The target was a bacterial deazaflavin-dependent oxidoreductase of the nitroreductase family, and the binder a nanobody. All structures and binding outcomes here were computed rather than measured.

Target sequence: MESAVAERLARVARKSTCRLTHYGRKSGQAYEVTIWFLVDGDAVYLTTMNMQRQWTRNVQANSRVLLRVGGETFAGDVELVSAGAQMLHVVGLLRKKYWLARPYLWLKGKPDGAFRVRVRPSSA

Starting nanobody, numbered sequentially: QVQLVESGGGLVQVGGSLRLSCVVSGSNFASYTVGWYRQAPGKRREMVADIDSMLLESYAGSVKGRFTISRDNAKKTSYLQMNNVKPEDTGVYYCRLQNKGAYWGQGTQVTVSS

Here is the predicted structure of the unmutated complex.
Amino acid sequence: MESAVAERLARVARKSTCRLTHYGRKSGQAYEVTIWFLVDGDAVYLTTMNMQRQWTRNVQANSRVLLRVGGETFAGDVELVSAGAQMLHVVGLLRKKYWLARPYLWLKGKPDGAFRVRVRPSSA
Amino acid sequence: QVQLVESGGGLVQVGGSLRLSCVVSGSNFASYTVGWYRQAPGKRREMVADIDSMLLESYAGSVKGRFTISRDNAKKTSYLQMNNVKPEDTGVYYCRLQNKGAYWGQGTQVTVSS
């Protein structure tokens, strides 16, 4: 049986960007970043061309995030994409989703880093 | 060689607006992430907003909905539009230009008075 998370994610998968809420390690202060995202079943991948931004450091220190897109809110936990095969999968998803609108993306090929969001089931 | 010059700081009343500018020379500005940080007396320098080379913006929760970051790559300039300012927005605002390393401006003072 396909998960309810996957069905909710499928409804928003074609949106260009999402808003990610992340939290400072020491302060707990909330931050919001607008980023590209990739839906793969019941998981979401996040990519960046700059692993030195605050959101990338925050999610590695405090994995809890909120992801808002298409009127939906998803709670989840973030983990770094470190395996080469997993990164190749992410690059494939990235090129498929953003290929037609972004000639620059074609030239760059590979992001500086990526993360997998394990989306929690809705508690309701 | 790389220089960042902030401007537009000053005194502003609570609820008012102010626009900060950061002009960059000596770099290929367009490929960098540019951001604004602030430091109040006795506090650590904290991120306010940044915008990457793909024009994807980030904001601290305390300024979201009130501040807007933008960039003009042709003018090698970043702007921070500050609306509905509050006393806690008082501090020195620094421009940051970043790729592997980072470059900082000298800062511009913003003082919010009641």

The binder's CDR2 lay along a target strand, with Glu57, Tyr59 and framework Gly61 bonding backbone to backbone with the target's Thr34, Glu32 and Ala30. Binder Asp50 and Asp52 formed salt bridges with target Arg53, while binder Met54 and Leu56 rested against target Trp36. In CDR3, Gln98 reached the target's loop residues Asn50 and Gln52. Each variant was built on the incumbent, the best design so far.

## Variant 1

There was reason to expect that changing aspartate 50 to tyrosine, glutamate 57 to proline and tyrosine 59 to arginine would make binding much weaker. No reliable pose emerged. Tyrosine could not replace Asp50's charge pairing with target Arg53, and proline lacks the backbone NH used in strand pairing, though neither effect was isolated here.

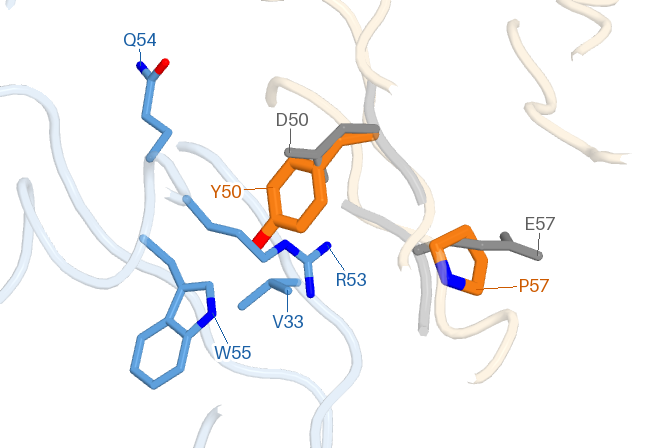
Aspartate 50 to tyrosine and glutamate 57 to proline, overlaid on the incumbent's pose, with old side chains gray, new ones orange, and target residues including Val33 and Arg53 blue. Throughout, dashed lines are the polar contacts of just the one model drawn; some don't hold up in repeat predictions, and the text doesn't count them.

## Variant 2

Methionine 54 to leucine, glycine 101 to lysine and alanine 102 to serine likely gave a better binder, which became the incumbent. Leu54 still touched target Trp36 but lost methionine's contact with Tyr104. Binder Thr33 settled against target Arg53, and Gln98 lost its hydrogen bond to target Asn50. CDR3 positions 101 and 102 made no lasting contact before or after. No single substitution could be credited.

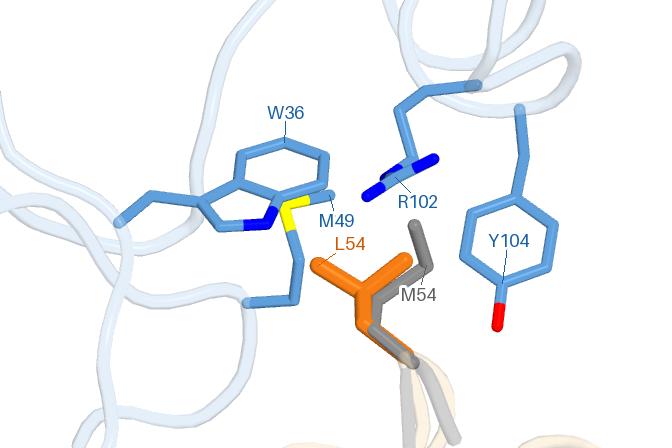
Methionine 54 to leucine beside target Trp36 and Tyr104.

## Variant 3

As for leucine 55 to glycine, the binder was predicted to bind far worse. Neither residue at this CDR2 position touched the target consistently, so contacts did not explain the loss. Glycine may have loosened the turn that positions Leu54 and Leu56.

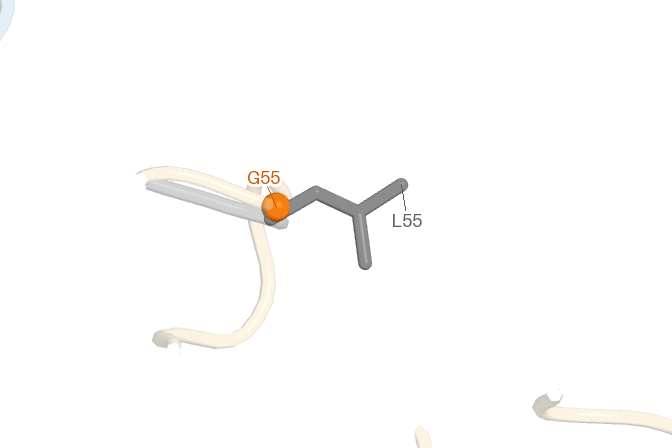
Leucine 55 to glycine, with no target residue near enough to draw.

## Variant 4

With leucine 54 to aspartate, glutamate 57 to glutamine and asparagine 99 to arginine, the binder appeared in prediction to bind much less tightly, and had no dependable pose. Aspartate was plausibly a poor replacement for leucine against target Trp36. However, Glu57 had also paired with target Thr34, and Asn99 had grazed Asn50 and Gln52, so the cause remained open.

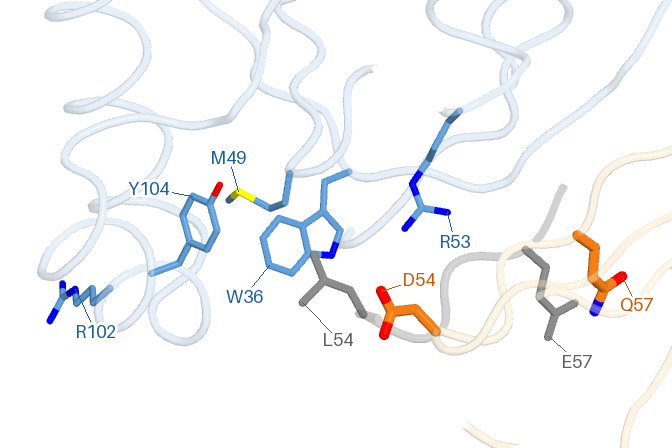
Leucine 54 to aspartate and glutamate 57 to glutamine, with target Trp36, Arg53 and Tyr104.

## Variant 5

There was reason to expect that serine 31 to leucine would weaken binding. In CDR1, serine had made no persistent contact, and leucine only brushed target Tyr104. That touch may have been too little to offset a largely exposed hydrophobic side chain.

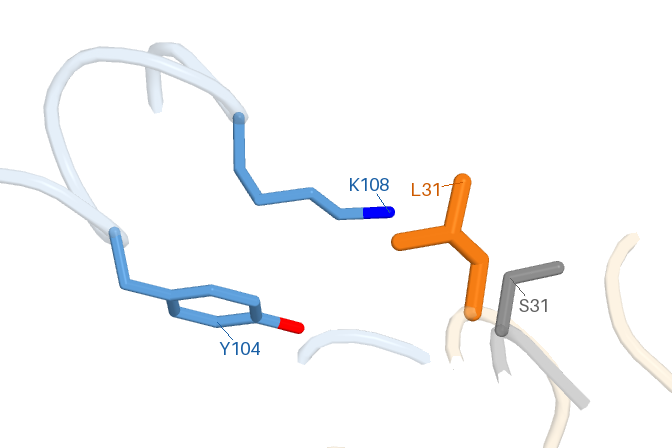
Serine 31 to leucine near target Tyr104 and Lys108.

## Variant 6

Aspartate 52 to glutamine, glutamate 57 to proline and tyrosine 59 to arginine likely made a far poorer binder, which could not be placed reliably. Neutral glutamine could not keep Asp52's salt bridge with target Arg53. The other substitutions, shared with variant 1, again altered the residues paired with target Thr34 and Glu32, so the lost charge could not be singled out.

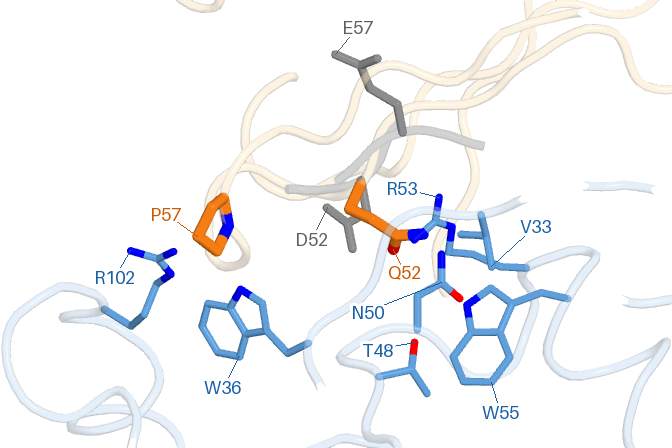
Aspartate 52 to glutamine and glutamate 57 to proline, overlaid on the incumbent's pose near target Val33 and Arg53.

## Variant 7

As for leucine 56 to isoleucine, predicted binding ended up far worse, without a trustworthy pose. Leu56 had nestled against target Thr34, Ile35 and Trp36 while its backbone hydrogen-bonded to Arg53. Isoleucine is the same size and similarly hydrophobic but branches closer to the backbone, suggesting that this site demanded a particular shape.

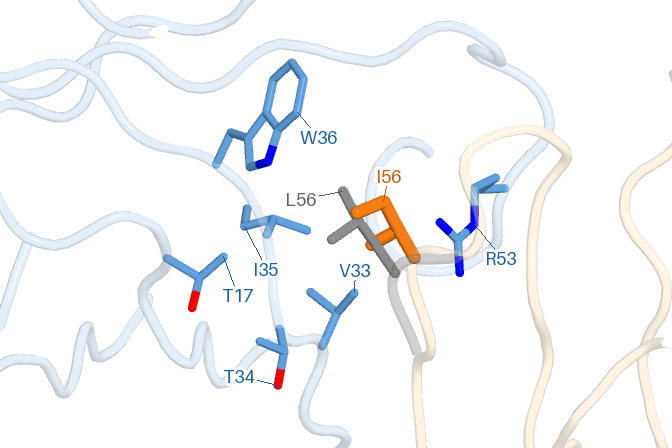
Leucine 56 to isoleucine beside target Thr34, Ile35, Trp36 and Arg53.

## Variant 8

With glutamine 98 to asparagine, the modelled binder appeared to bind more tightly and became the incumbent. Gln98 had simply leaned on target Gln52. Asn98 hydrogen-bonded to that residue's backbone and, through its own backbone, to target Asn50. The shorter amide apparently let CDR3 fit this polar loop more closely.

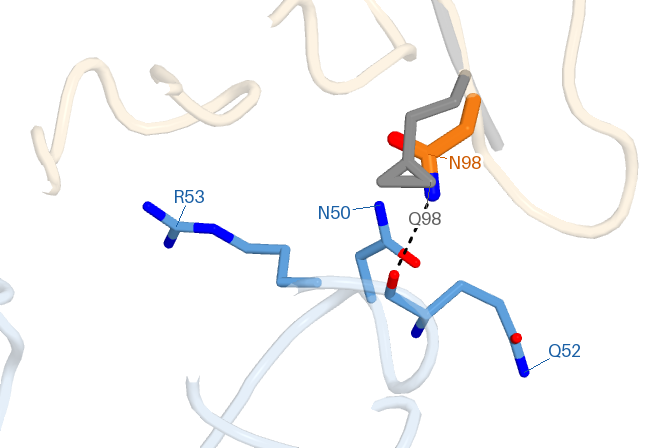
Glutamine 98 to asparagine with target Asn50, Gln52 and Arg53.

## Variant 9

There was reason to expect that aspartate 52 to tryptophan, serine 53 to valine and arginine 96 to serine would weaken binding greatly. The pose became uncertain. Tryptophan put bulk where Asp52 had paired with target Arg53, and valine lacked the hydroxyl of Ser53, which had hydrogen-bonded to target Tyr104. Arg96 had only skimmed target Gln52, making the CDR2 substitutions the likelier causes.

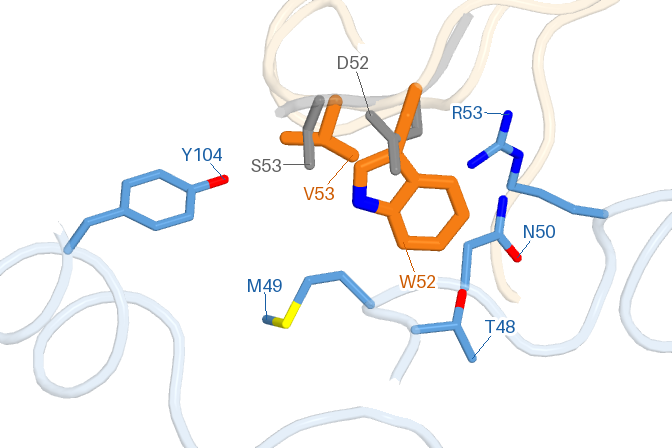
Aspartate 52 to tryptophan and serine 53 to valine, overlaid on the incumbent's pose near target Arg53 and Tyr104.

## Variant 10

Arginine 96 to lysine left the binder likely on par with the incumbent, which was retained. Lysine kept the positive charge but lost the faint contact with target Gln52, while binder Asn98 gained a further hydrogen bond to target Asn50. Position 96 seemed peripheral.

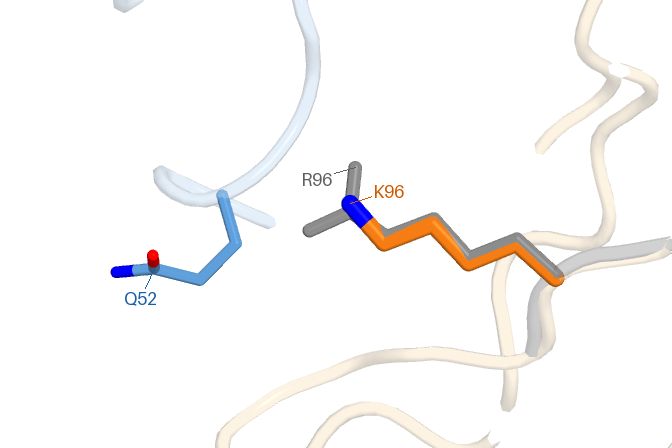
Arginine 96 to lysine near target Gln52.

## Variant 11

As for serine 58 to glycine, the binder was predicted to bind better, and this became the incumbent. Ser58 had hydrogen-bonded to the backbone of target Glu32 and pressed against Val33, whereas glycine only grazed those residues and Arg53. The reduced contact did not explain the gain, although removing the side chain may have let the paired strands settle together.

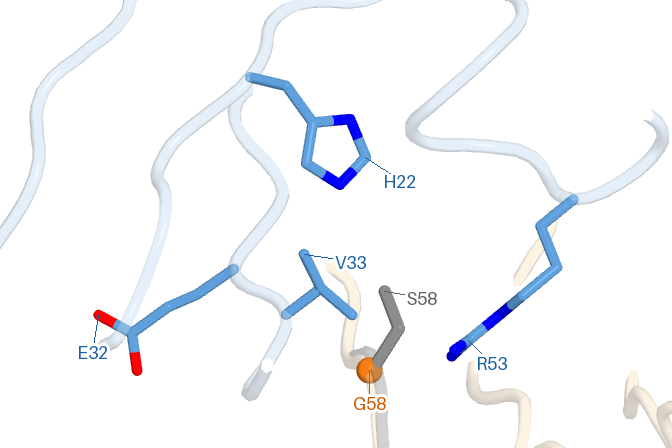
Serine 58 to glycine beside target Glu32, Val33 and Arg53.

## Variant 12

With serine 31 to lysine, the modelled binder appeared to bind about as tightly, and the incumbent stayed. Neither residue engaged the target steadily, though binder Asn98 lost its bond to the backbone of target Gln52. Set beside the leucine result, this suggested an exposed position better suited to polar side chains.

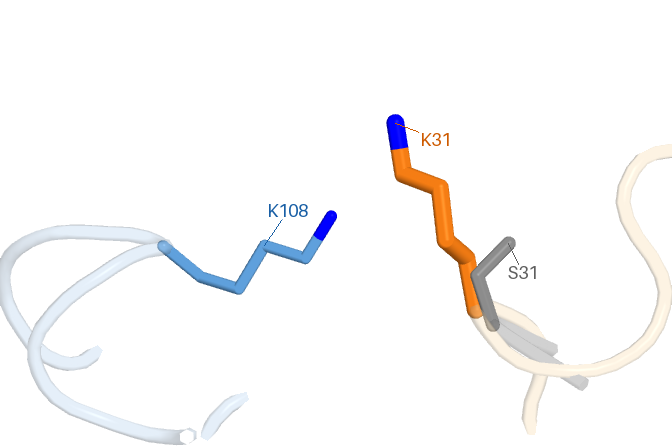
Serine 31 to lysine near target Lys108.

## Variant 13

There was reason to expect that aspartate 50 to tyrosine, this time alone, would make binding much weaker. No credible pose remained. A large neutral ring replaced the carboxylate paired with target Arg53, so lost charge, crowding or both could have been responsible. This substitution might by itself have accounted for variant 1.

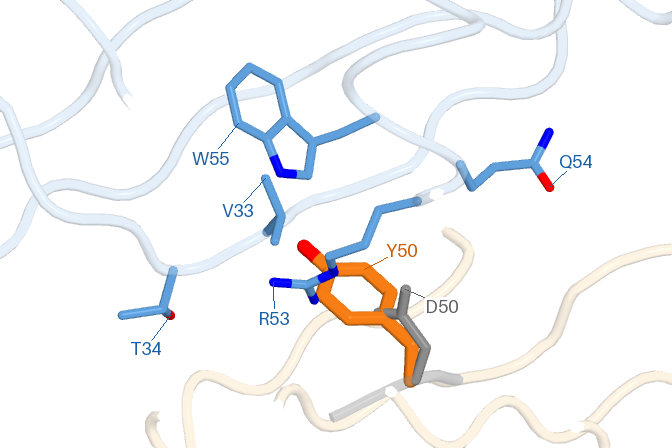
Aspartate 50 to tyrosine, overlaid on the incumbent's pose near target Val33, Arg53 and Gln54.

## Variant 14

Aspartate 50 to glutamate likely gave a poorer binder. Glu50 kept the salt bridge and also lay against target Arg53, but contacts shifted elsewhere. Binder Leu56 gained target Thr17 while losing Trp36 and its backbone bond to Arg53, and binder Asn98 lost its backbone bond to target Asn50. The extra methylene apparently preserved the charge pairing at the expense of the surrounding fit.

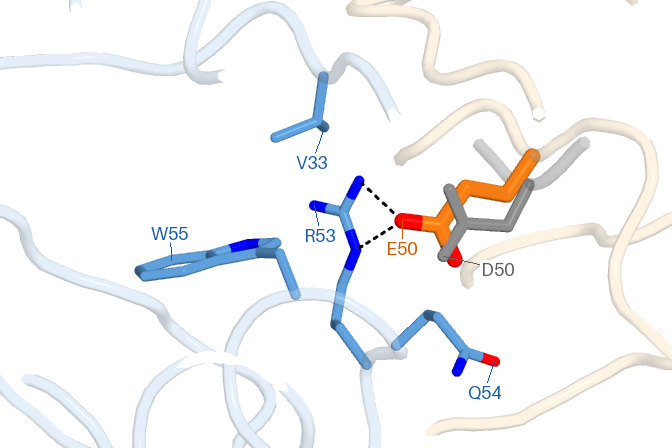
Aspartate 50 to glutamate with target Val33, Arg53 and Gln54.

## Variant 15

As for aspartate 50 to glutamate, leucine 56 to valine and tyrosine 59 to leucine, predicted binding ended up far worse, with no settled pose. Glutamate alone had cost less, pointing to the added substitutions. Valine, branched like isoleucine, plausibly fitted poorly against target Thr34, Ile35 and Trp36. The effect of replacing Tyr59, whose backbone had paired with target Glu32, could not be separated.

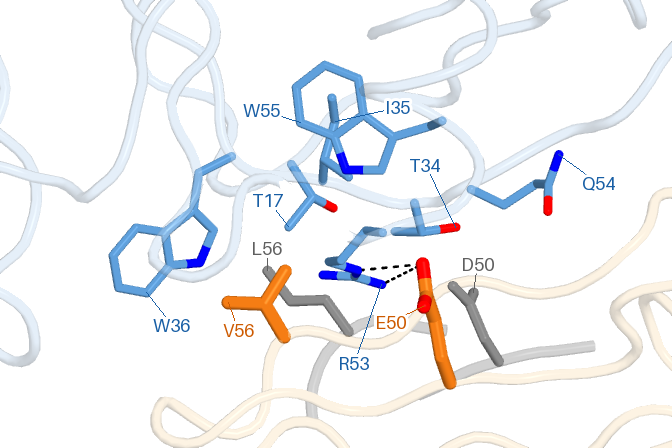
Leucine 56 to valine and aspartate 50 to glutamate, with target Thr34, Ile35, Trp36 and Arg53.

## Variant 16

With aspartate 50 to leucine, glycine 58 to phenylalanine and arginine 96 to lysine, the binder appeared in prediction to bind far less tightly, and its placement was unreliable. Leucine removed a charge partner of target Arg53, and phenylalanine probably crowded target Glu32 and Val33. Lys96 had been tolerated alone, so the others were the likelier causes.

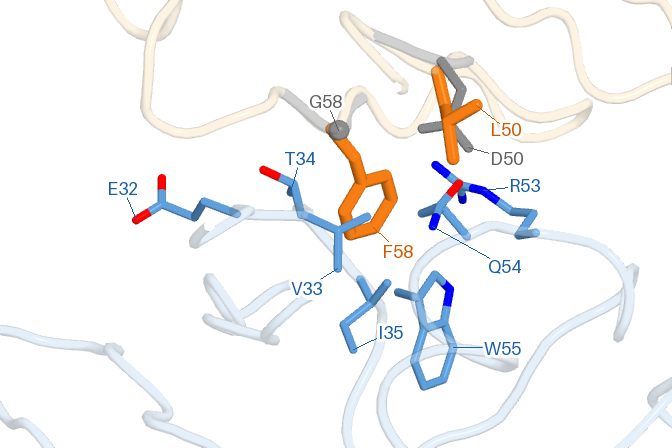
Glycine 58 to phenylalanine and aspartate 50 to leucine, overlaid on the incumbent's pose near target Glu32, Val33 and Arg53.

## The resulting design

Variant 11 was the best overall, carrying Leu54, Gly58, Asn98, Lys101 and Ser102. It had a confident modelled interface and was predicted to bind far better than the starting design.

Final sequence: QVQLVESGGGLVQVGGSLRLSCVVSGSNFASYTVGWYRQAPGKRREMVADIDSLLLEGYAGSVKGRFTISRDNAKKTSYLQMNNVKPEDTGVYYCRLNNKKSYWGQGTQVTVSS

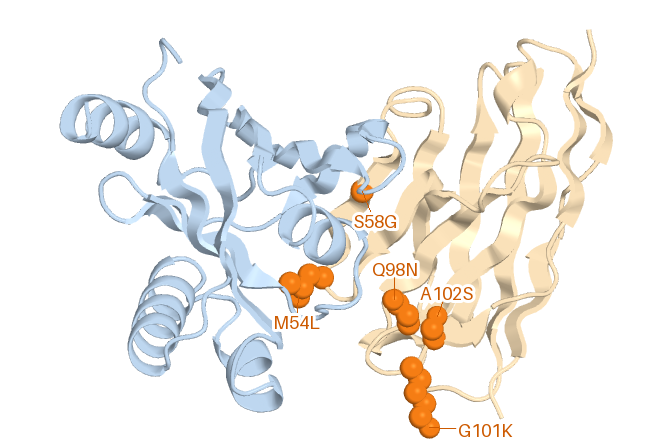
The final complex, with the target pale blue, the binder pale orange and side chains differing from the start as orange spheres.

## What this target wanted

The predictions favored short acidic side chains facing target Arg53: aspartate at binder position 50 and probably at 52, which was never changed alone. They favored leucine at 56 against target Thr34 to Trp36, and leucine at 55 despite its lack of contact. Leu54 suited the hydrophobic patch of target Trp36 and Tyr104, touching both in the final model. Binder positions 57, 59 and 61 supplied backbone pairing along the target strand, with glycine preferred at 58, and asparagine at 98 suited the target's Asn50 and Gln52.

The predictions argued against longer or neutral residues at 50, branching near the backbone at 56, glycine at 55 and leucine at 31. Charge at 54, proline at 57 and bulk at 58 also looked unfavorable, but only on evidence from combined substitutions.